# Nanobody substitutions against a bacterial GIY-YIG protein

The target is a bacterial GIY-YIG domain-containing protein, possibly shown here as one domain of a longer chain. Its binding site combines β-strands with neighbouring helices and presents both hydrophobic and polar groups.

Target sequence: MSGEEGYYIYILSCSDGTLYTGSTNNLLARLEKHNQGEGARYTRGRRPVTLVYSEFAASKSDALKRERQIKKMTRAAKLALIK

Starting nanobody: QVQLQESGGGLVQAGGSLRLSCAVSGIIFSKAIMYWYRQAPGKQRELVAIINGGGNQMYADSAKGRFTISRDNTKNTVYLQMDNLKPEDTAVYYCNAVYGLPQYWGQGTQVTVSS

Modelled complex:
């Protein structure tokens, strides 16, 4: 079944200690792509990356909106969200 | 101190089933993202399944339809039910918890599937 299980907004902890935010409809596959160096330019040089936060959204639109909100947060705010 | 202790591994015939458990102490378990990884001899460790604090389950393609991750927050335990096992599922299976930023790892449990 190709059924939409919705979308995930996620935060990765990178090897240099920085945080990367993204969204996807297949979180496990996306995490694998990041660690293979095929995920994003930012994470390619900062592997391995670890999933430290995820949150479900019922639609792509909600996920993209939430991703933008999280990307604007300070590191301290992201850490509070992760906790 | 944080402890993760896997159990339930062993030798099983192809087509059989095993249920892995990972008991967790030292964190607020309901807030942790729980993972199962596996590592076969000569291969890189690969992610098998994830269950987040809200109970959302995510699977690698190799596990879909055969494996089920679940959690029992009253027992601070995550499970991996493995059905229709194949020889290529032979590996050491590791439980991993992410709680805040730190990661915590169990010692692993061996699963061997004979043909």
């Amino acid at each position: 079944m190709s059924g939409e299980e919705g979308y995930y907004i996620y935060i990765l902890s990178c090897s240099d200690g920085t945080l990367y935010t993204g969204s996807t409809n297949n979180l496990l596959a996306r995490l694998e792509k990041h660690n293979q160096g095929e995920g994003a330019r930012y994470t390619r040089g900062r592997r391995p990356v670890t999933l430290v936060y995820s949150e479900f959204a019922a639609s792509k639109s909600d996920a993209l909106k939430r991703e933008r909100q999280i990307k604007k947060m300070t590191r301290a705010a992201k850490l509070a969200l992760i906790k | 101190q944080v402890q993760l202790q896997e159990s339930g591994g062993g030798l099983v015939q192809a087509g059989g089933s095993l249920r892995l458990s990972c008991a967790v102490s030292g964190i607020i378990f309901s807030k942790a993202i729980m993972y199962w990884y596996r590592q076969a001899p000569g291969k890189q460790r690969e992610l098998v399944a994830i269950i987040n604090g809200g109970g959302n389950q995510m699977y690698a393609d190799s596990a879909k339809g055969r494996f089920t991750i679940s959690r029992d927050n009253t027992k601070n335990t995550v499970y991996l039910q493995m059905d229709n096992l194949k020889p290529e599922d032979t590996a050491v299976y590791y439980c991993n918890a992410v709680y805040g930023l730190p990661q915590y790892w169990g010692q692993g449990t061996q699963v061997t599937v004979s043909s």

Every structure and binding effect described here is predicted by computation, not measured. Numbering runs sequentially along each chain and follows no antibody scheme. Each variant is built from and compared with the reference, the best design so far. Substitutions are always in the binder.

## 1. Positions 31 and 98

Q: What happens with K to R at position 31 and V to N at position 98?

A: The variant scores below the reference, and no reliable binding mode emerges. Binder K31 in CDR1 has no stable contact, while V98 in CDR3 rests against target V52. A polar amide may suit that hydrophobic neighbour poorly, but neither substitution is tested alone.

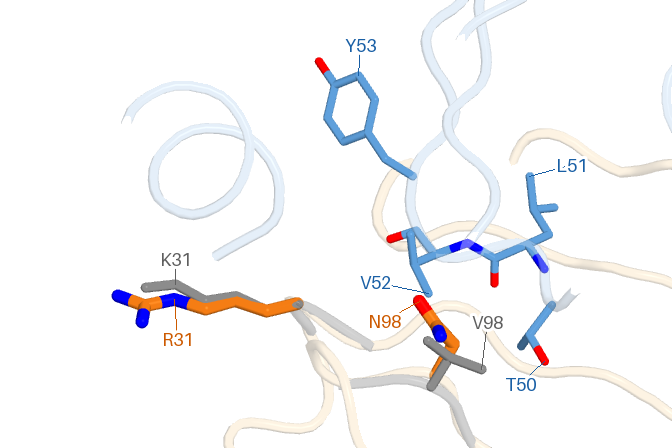
Substitutions at 31 and 98, overlaid on the reference pose near target T50 to Y53, with old side chains gray, new ones orange and target residues blue. Each close-up shows one of several predicted models, with close polar atoms joined by dashes; the text follows the consensus of the predictions, so the two can differ.

## 2. Positions 58 and 103

Q: How does M to W at position 58 fare with Q to L at position 103?

A: Predicted affinity is lower, and the binder's placement is uncertain. In the reference, CDR2's M58 lies against target Y8 and L27, and CDR3's Q103 hydrogen-bonds to target T50. Tryptophan may crowd the first spot, and leucine's side chain cannot hydrogen-bond at the second.

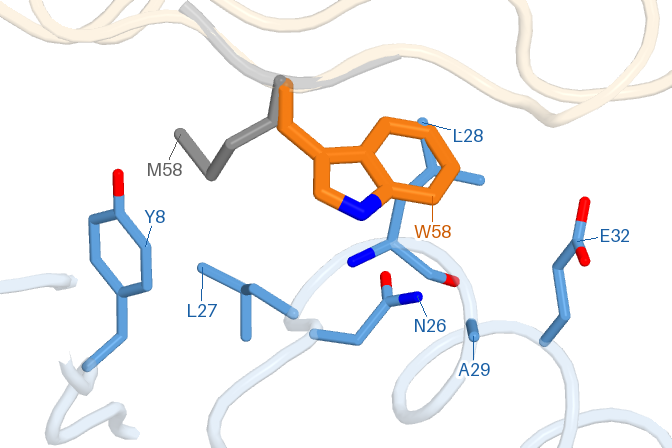
M to W at 58, overlaid on the reference pose near target Y8, L27 and L28.

## 3. Positions 59 and 103

Q: What follows from Y to F at position 59 and Q to D at position 103?

A: This variant is inferior by the score and has no dependable pose. Binder Y59 in CDR2 only grazes target L28. Aspartate is shorter than glutamine and might not reach target T50, though losing the tyrosine hydroxyl could also matter.

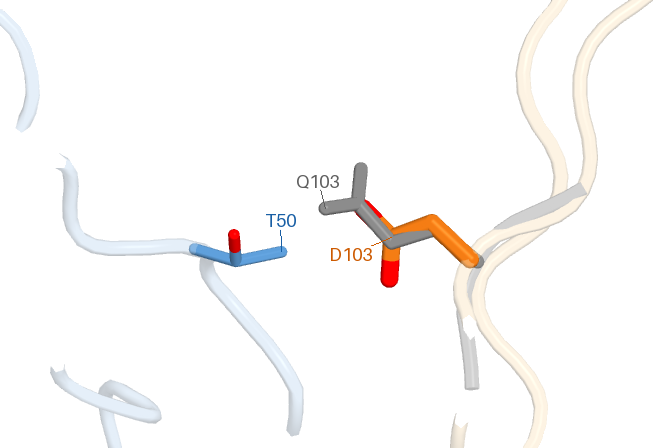
Q to D at 103, overlaid on the reference pose beside target T50.

## 4. Position 101

Q: What does L to P at position 101 do?

A: It lowers predicted affinity and leaves the complex poorly defined. Binder L101 in CDR3 spans target V52 on a strand and L79 on a helix. Proline probably lacks the reach to cover both, and it also constrains the loop's backbone.

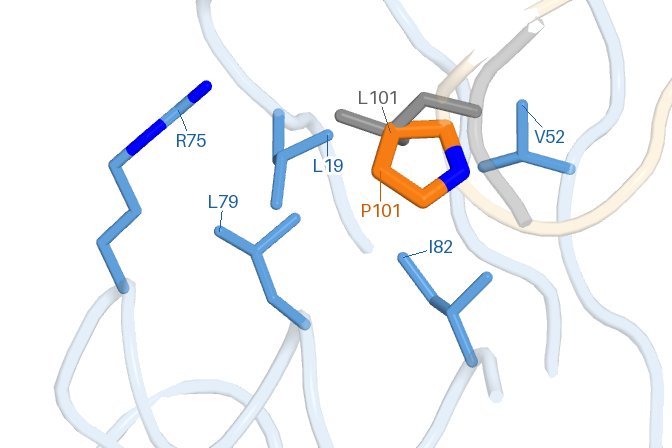
L to P at 101, with target V52, L79 and I82.

## 5. Position 52

Q: How does N to P at position 52 compare?

A: It scores about level with the reference. Binder N52 in CDR2 hydrogen-bonds to target S54, which proline merely brushes. Binder I33 also loses its packing on target Y53, and binder Y35 its packing on target L51. The contacts do not explain why these losses are tolerated.

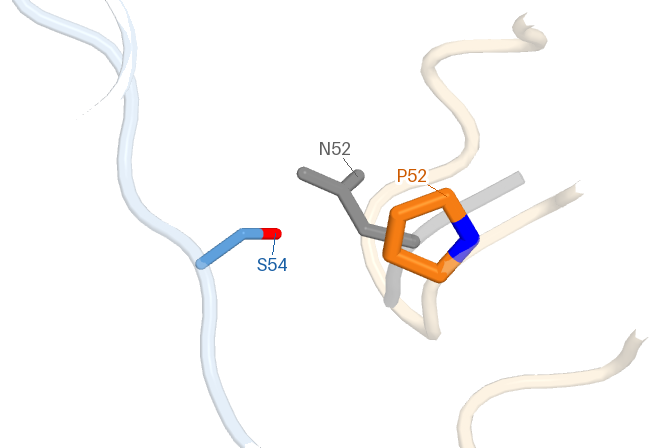
N to P at 52, beside target S54.

## 6. Positions 59 and 98

Q: What comes of Y to V at position 59 with V to I at position 98?

A: The pair scores below the reference, without a trustworthy pose. Isoleucine stays hydrophobic but adds bulk against target V52, where room may be limited. Removing the binder's ring near target L28 is another possible cause.

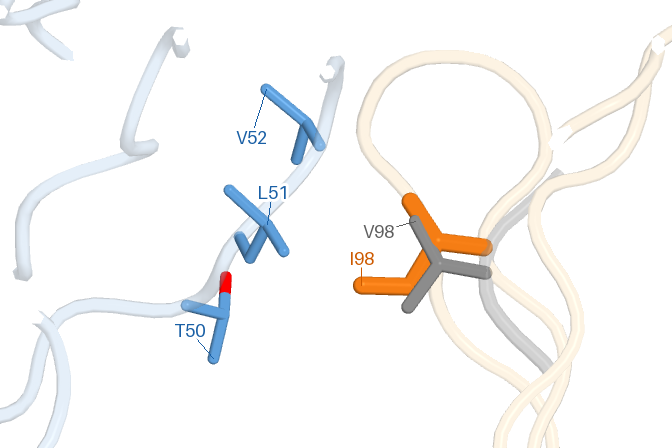
V to I at 98, with target T50, L51 and V52.

## 7. Position 33

Q: What is the effect of I to S at position 33?

A: Predicted affinity falls, and the binder finds no clear orientation. Its I33, in CDR1, sits against target V52 and Y53. Small, polar serine presumably leaves this hydrophobic stretch of strand poorly covered.

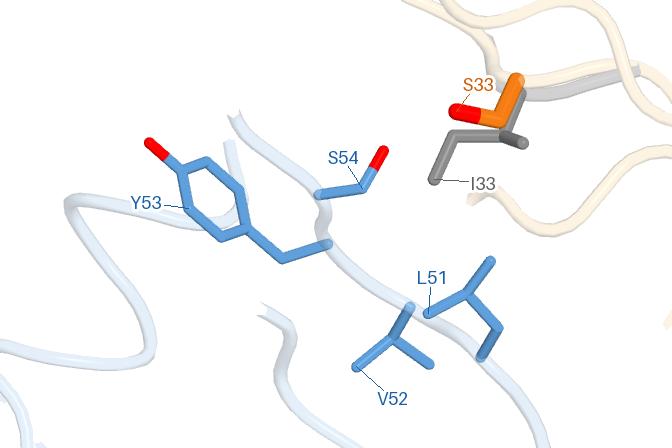
I to S at 33, overlaid on the reference pose near target L51 to S54.

## 8. Positions 35 and 100

Q: How do Y to V at position 35 and G to K at position 100 perform?

A: Together they are inferior by the score, with no well-defined complex. Binder Y35 in CDR1 packs against target L51 and hydrogen-bonds to its backbone, a bond valine's side chain cannot make. CDR3's G100 just skims target V52 and I82, and lysine adds bulk and charge there. Either could be responsible.

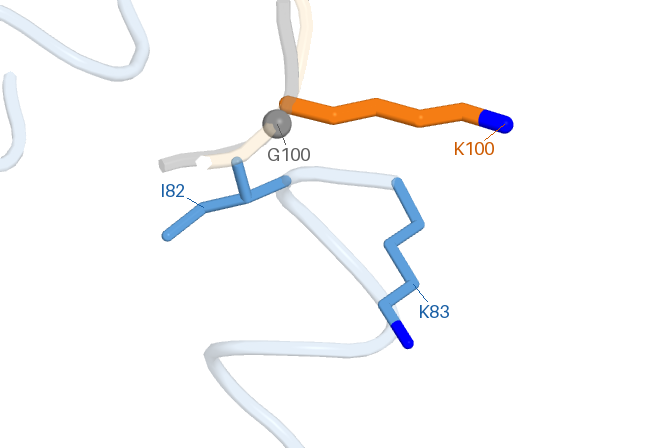
G to K at 100, near target I82 and K83.

## 9. Positions 33 and 100

Q: What results from I to Y at position 33 and G to E at position 100?

A: The variant scores below the reference, and its docking is unreliable. Tyrosine may be too bulky against target V52 and Y53, while glutamate brings a charge near hydrophobic target I82. Their effects cannot be separated.

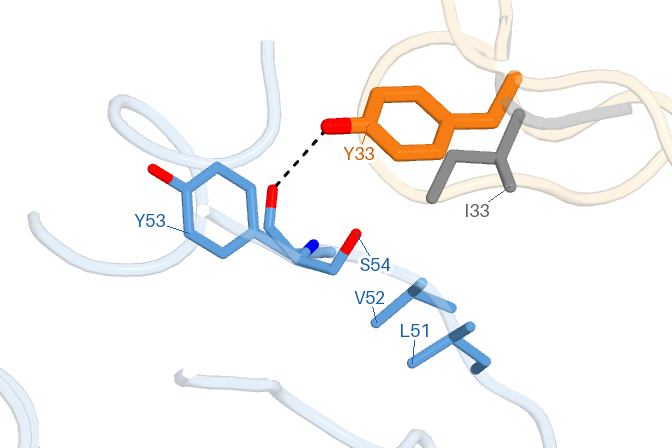
I to Y at 33, with target L51 to S54.

## 10. Positions 53 and 102

Q: What happens with G to R at position 53 and P to A at position 102?

A: Predicted affinity is far higher, and this variant becomes the reference. Neither original residue has a stable target contact. The new R53 in CDR2 hydrogen-bonds to the backbone of target L81, I82 and K83. Arginine's length and multiple donors plausibly suit the carbonyls at this end of the chain.

A102 in CDR3 makes no lasting contact, but binder V98 gains packing on target T50, and binder L101 on target I82. Removing proline may let that loop settle, so the gain belongs to the pair.

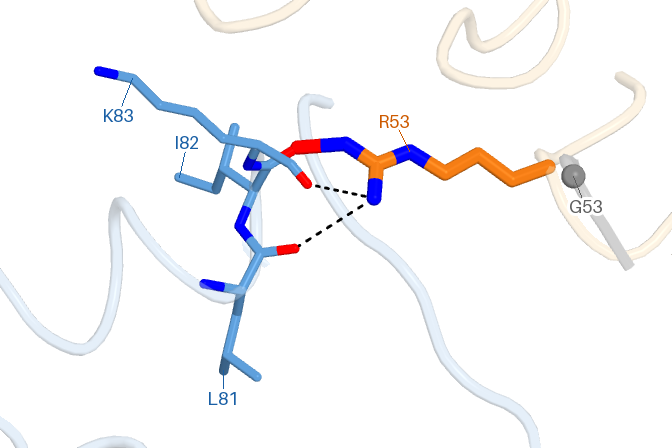
G to R at 53, with target L81, I82 and K83.

## 11. Position 58

Q: How does M to Q at position 58 fare?

A: It is inferior by the score. Glutamine keeps methionine's packing on target Y8 and L27, adds L28, and hydrogen-bonds to Y8. However, binder I33 loses target L51, binder N52 loses its bond to target S54, and binder N56 loses target Y8. The local gain seems to come at the expense of the wider fit.

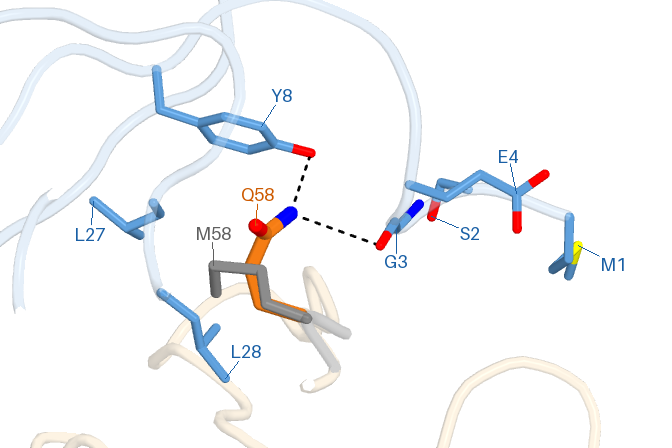
M to Q at 58, with target Y8, L27 and L28.

## 12. Positions 33 and 100

Q: What do I to M at position 33 and G to P at position 100 yield?

A: Predicted affinity is essentially unchanged, so the reference stays. Binder residue 33 keeps target L51 and trades V52 for Y53. The new P100 and neighbouring Y99 both settle against target K83. Methionine appears to preserve hydrophobic cover, but the added contacts bring no net benefit.

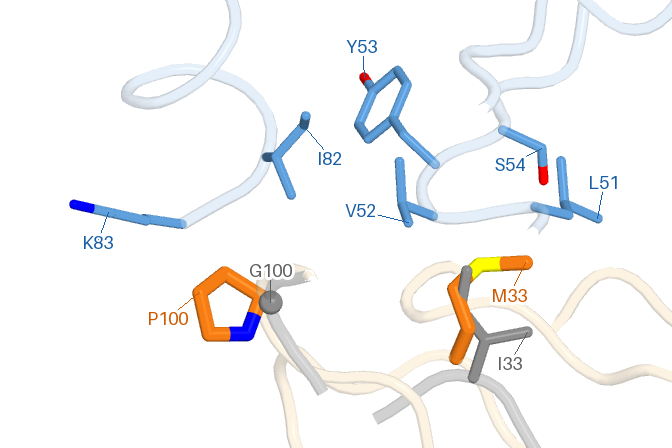
I to M at 33 and G to P at 100, with target L51 to S54, I82 and K83.

## 13. Positions 53 and 101

Q: What follows from R to L at position 53 and L to F at position 101?

A: The variant scores far below the reference and has no credible pose. Leucine cannot reproduce arginine's bonds to the backbone of target L81, I82 and K83. Phenylalanine may also fit poorly where binder L101 meets target V52, L79 and I82.

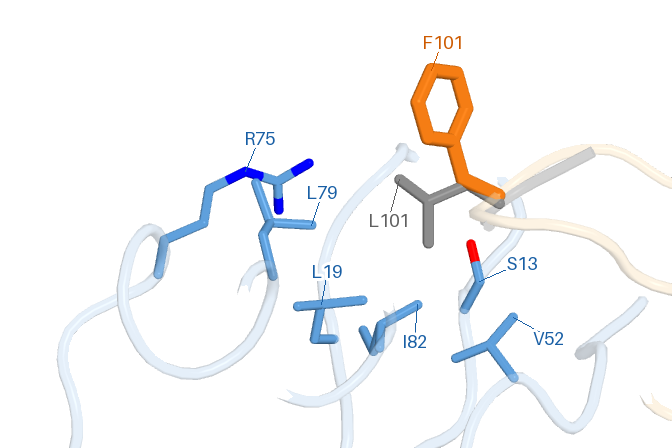
L to F at 101, overlaid on the reference pose near target V52, L79 and I82.

## 14. Position 52

Q: What does N to D at position 52 do?

A: The variant is superior by the score and becomes the reference, retaining R53 and A102. Aspartate keeps the hydrogen bond to target S54, while binder K64 loses contact with target E4. A carboxylate may accept the serine's hydrogen bond more strongly than an amide, but the contacts alone do not account for the gain.

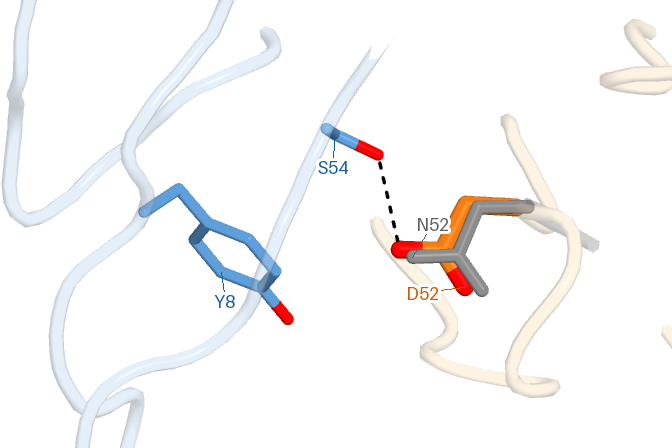
N to D at 52, with target Y8 and S54.

## 15. Position 53

Q: How does R to Y at position 53 compare?

A: Predicted affinity is far lower. In the current reference, binder R53 lies against target Y53 and hydrogen-bonds to the backbone of target L81 and I82. Tyrosine keeps the packing but loses those bonds. This lone substitution suggests that arginine's polar tip supplies something bulk cannot replace.

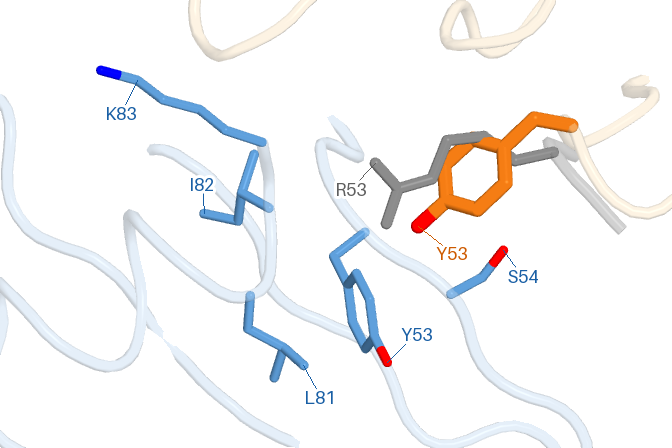
R to Y at 53, with target Y53, L81, I82 and K83.

## 16. Positions 57 and 98

Q: What comes of Q to F at position 57 with V to W at position 98?

A: The pair is far inferior by the score, and the binding mode is unresolved. Binder Q57 in CDR2 only brushes target Y8, whereas V98 fits against target T50 and V52. Tryptophan could well overfill that space, although phenylalanine may contribute too.

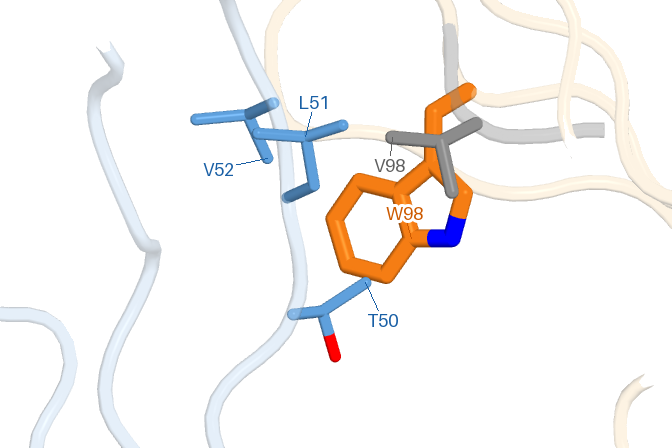
V to W at 98, with target T50, L51 and V52.

## 17. Position 59

Q: What is the effect of Y to W at position 59?

A: It scores below the reference. Both rings make only glancing contact with target L28, so the contacts offer no explanation.

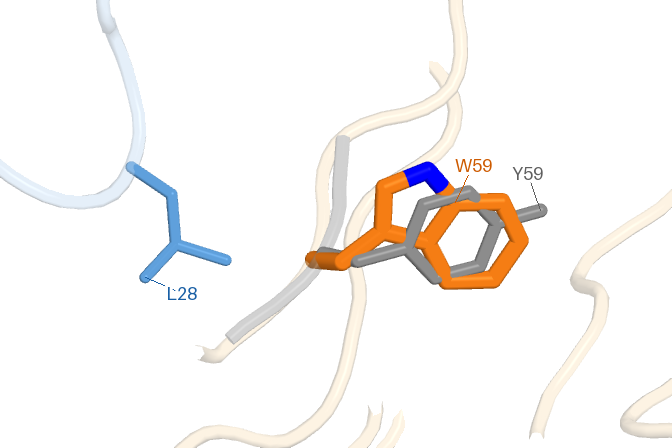
Y to W at 59, near target L28.

## 18. Position 101

Q: How does L to I at position 101 perform?

A: Predicted affinity drops. Leucine touches target V52, L79 and I82, but isoleucine retains only V52, and binder M58 loses target Y8. Branching closer to the backbone apparently keeps the side chain from reaching the helix.

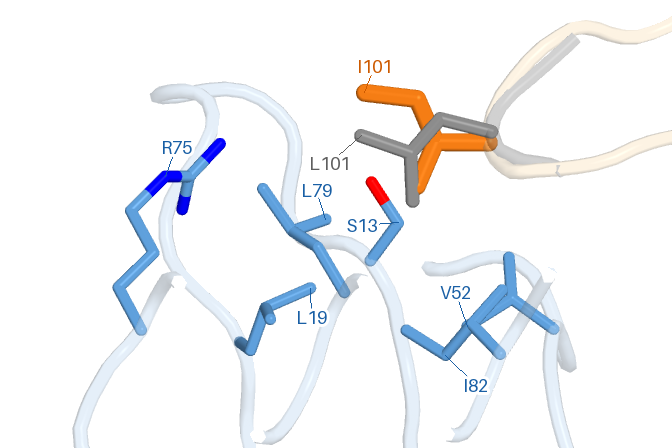
L to I at 101, with target V52, L79 and I82.

## 19. Positions 33 and 58

Q: What results from I to F at position 33 and M to Q at position 58?

A: This variant scores far below the reference. Phenylalanine keeps target V52 and Y53 but trades L51 for S54, while binder Y35 gains packing on target L51. Glutamine keeps target Y8, L27 and L28 and adds a bond to the L27 backbone. It already lowers predicted affinity alone in variant 11, and the ring may add strain, but the contacts do not explain so large a fall.

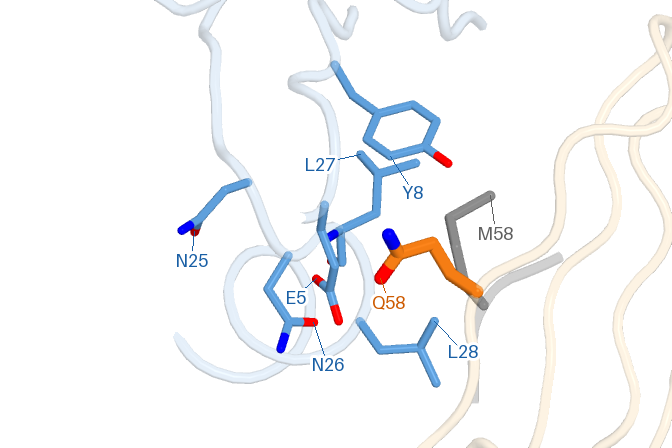
M to Q at 58, with target Y8, L27 and L28.

## The best design

Variant 14 is best overall and scores far above the start, with a confidently predicted interface. It carries N to D at position 52, G to R at position 53 and P to A at position 102.

Final nanobody: QVQLQESGGGLVQAGGSLRLSCAVSGIIFSKAIMYWYRQAPGKQRELVAIIDRGGNQMYADSAKGRFTISRDNTKNTVYLQMDNLKPEDTAVYYCNAVYGLAQYWGQGTQVTVSS

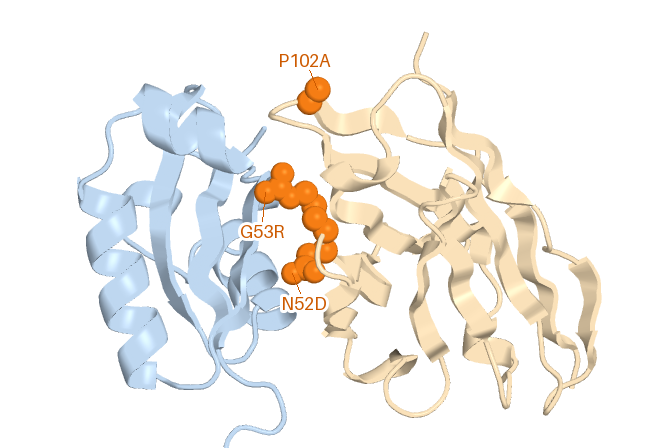
The final complex, with the target pale blue, the binder pale orange and side chains that differ from the start as orange spheres.

## What this target wants

The predictions favor arginine at binder position 53, bonding to the target's C-terminal backbone, and aspartate at 52, facing target S54. Alanine at 102 accompanies the large gain, but its own contribution is unknown.

They also favor moderately sized hydrophobic side chains on the binder: isoleucine or perhaps methionine at 33 over target L51 to Y53, valine at 98 against target T50 and V52, leucine at 101 bridging target V52, L79 and I82, and methionine at 58 against target Y8, L27 and L28. Binder L47 and I50 also cover target L28. Binder Y35 and Q103 supply hydrogen bonds to target L51 and T50, though neither is varied alone.

The clearest things to avoid in the binder are tyrosine at 53, serine at 33, glutamine at 58, tryptophan at 59, and proline or isoleucine at 101. Aromatic rings at 33, 58, 98 and 101 also look unfavorable, on evidence from paired substitutions only. An added contact does not by itself raise predicted affinity, so judge it by what happens across the whole interface.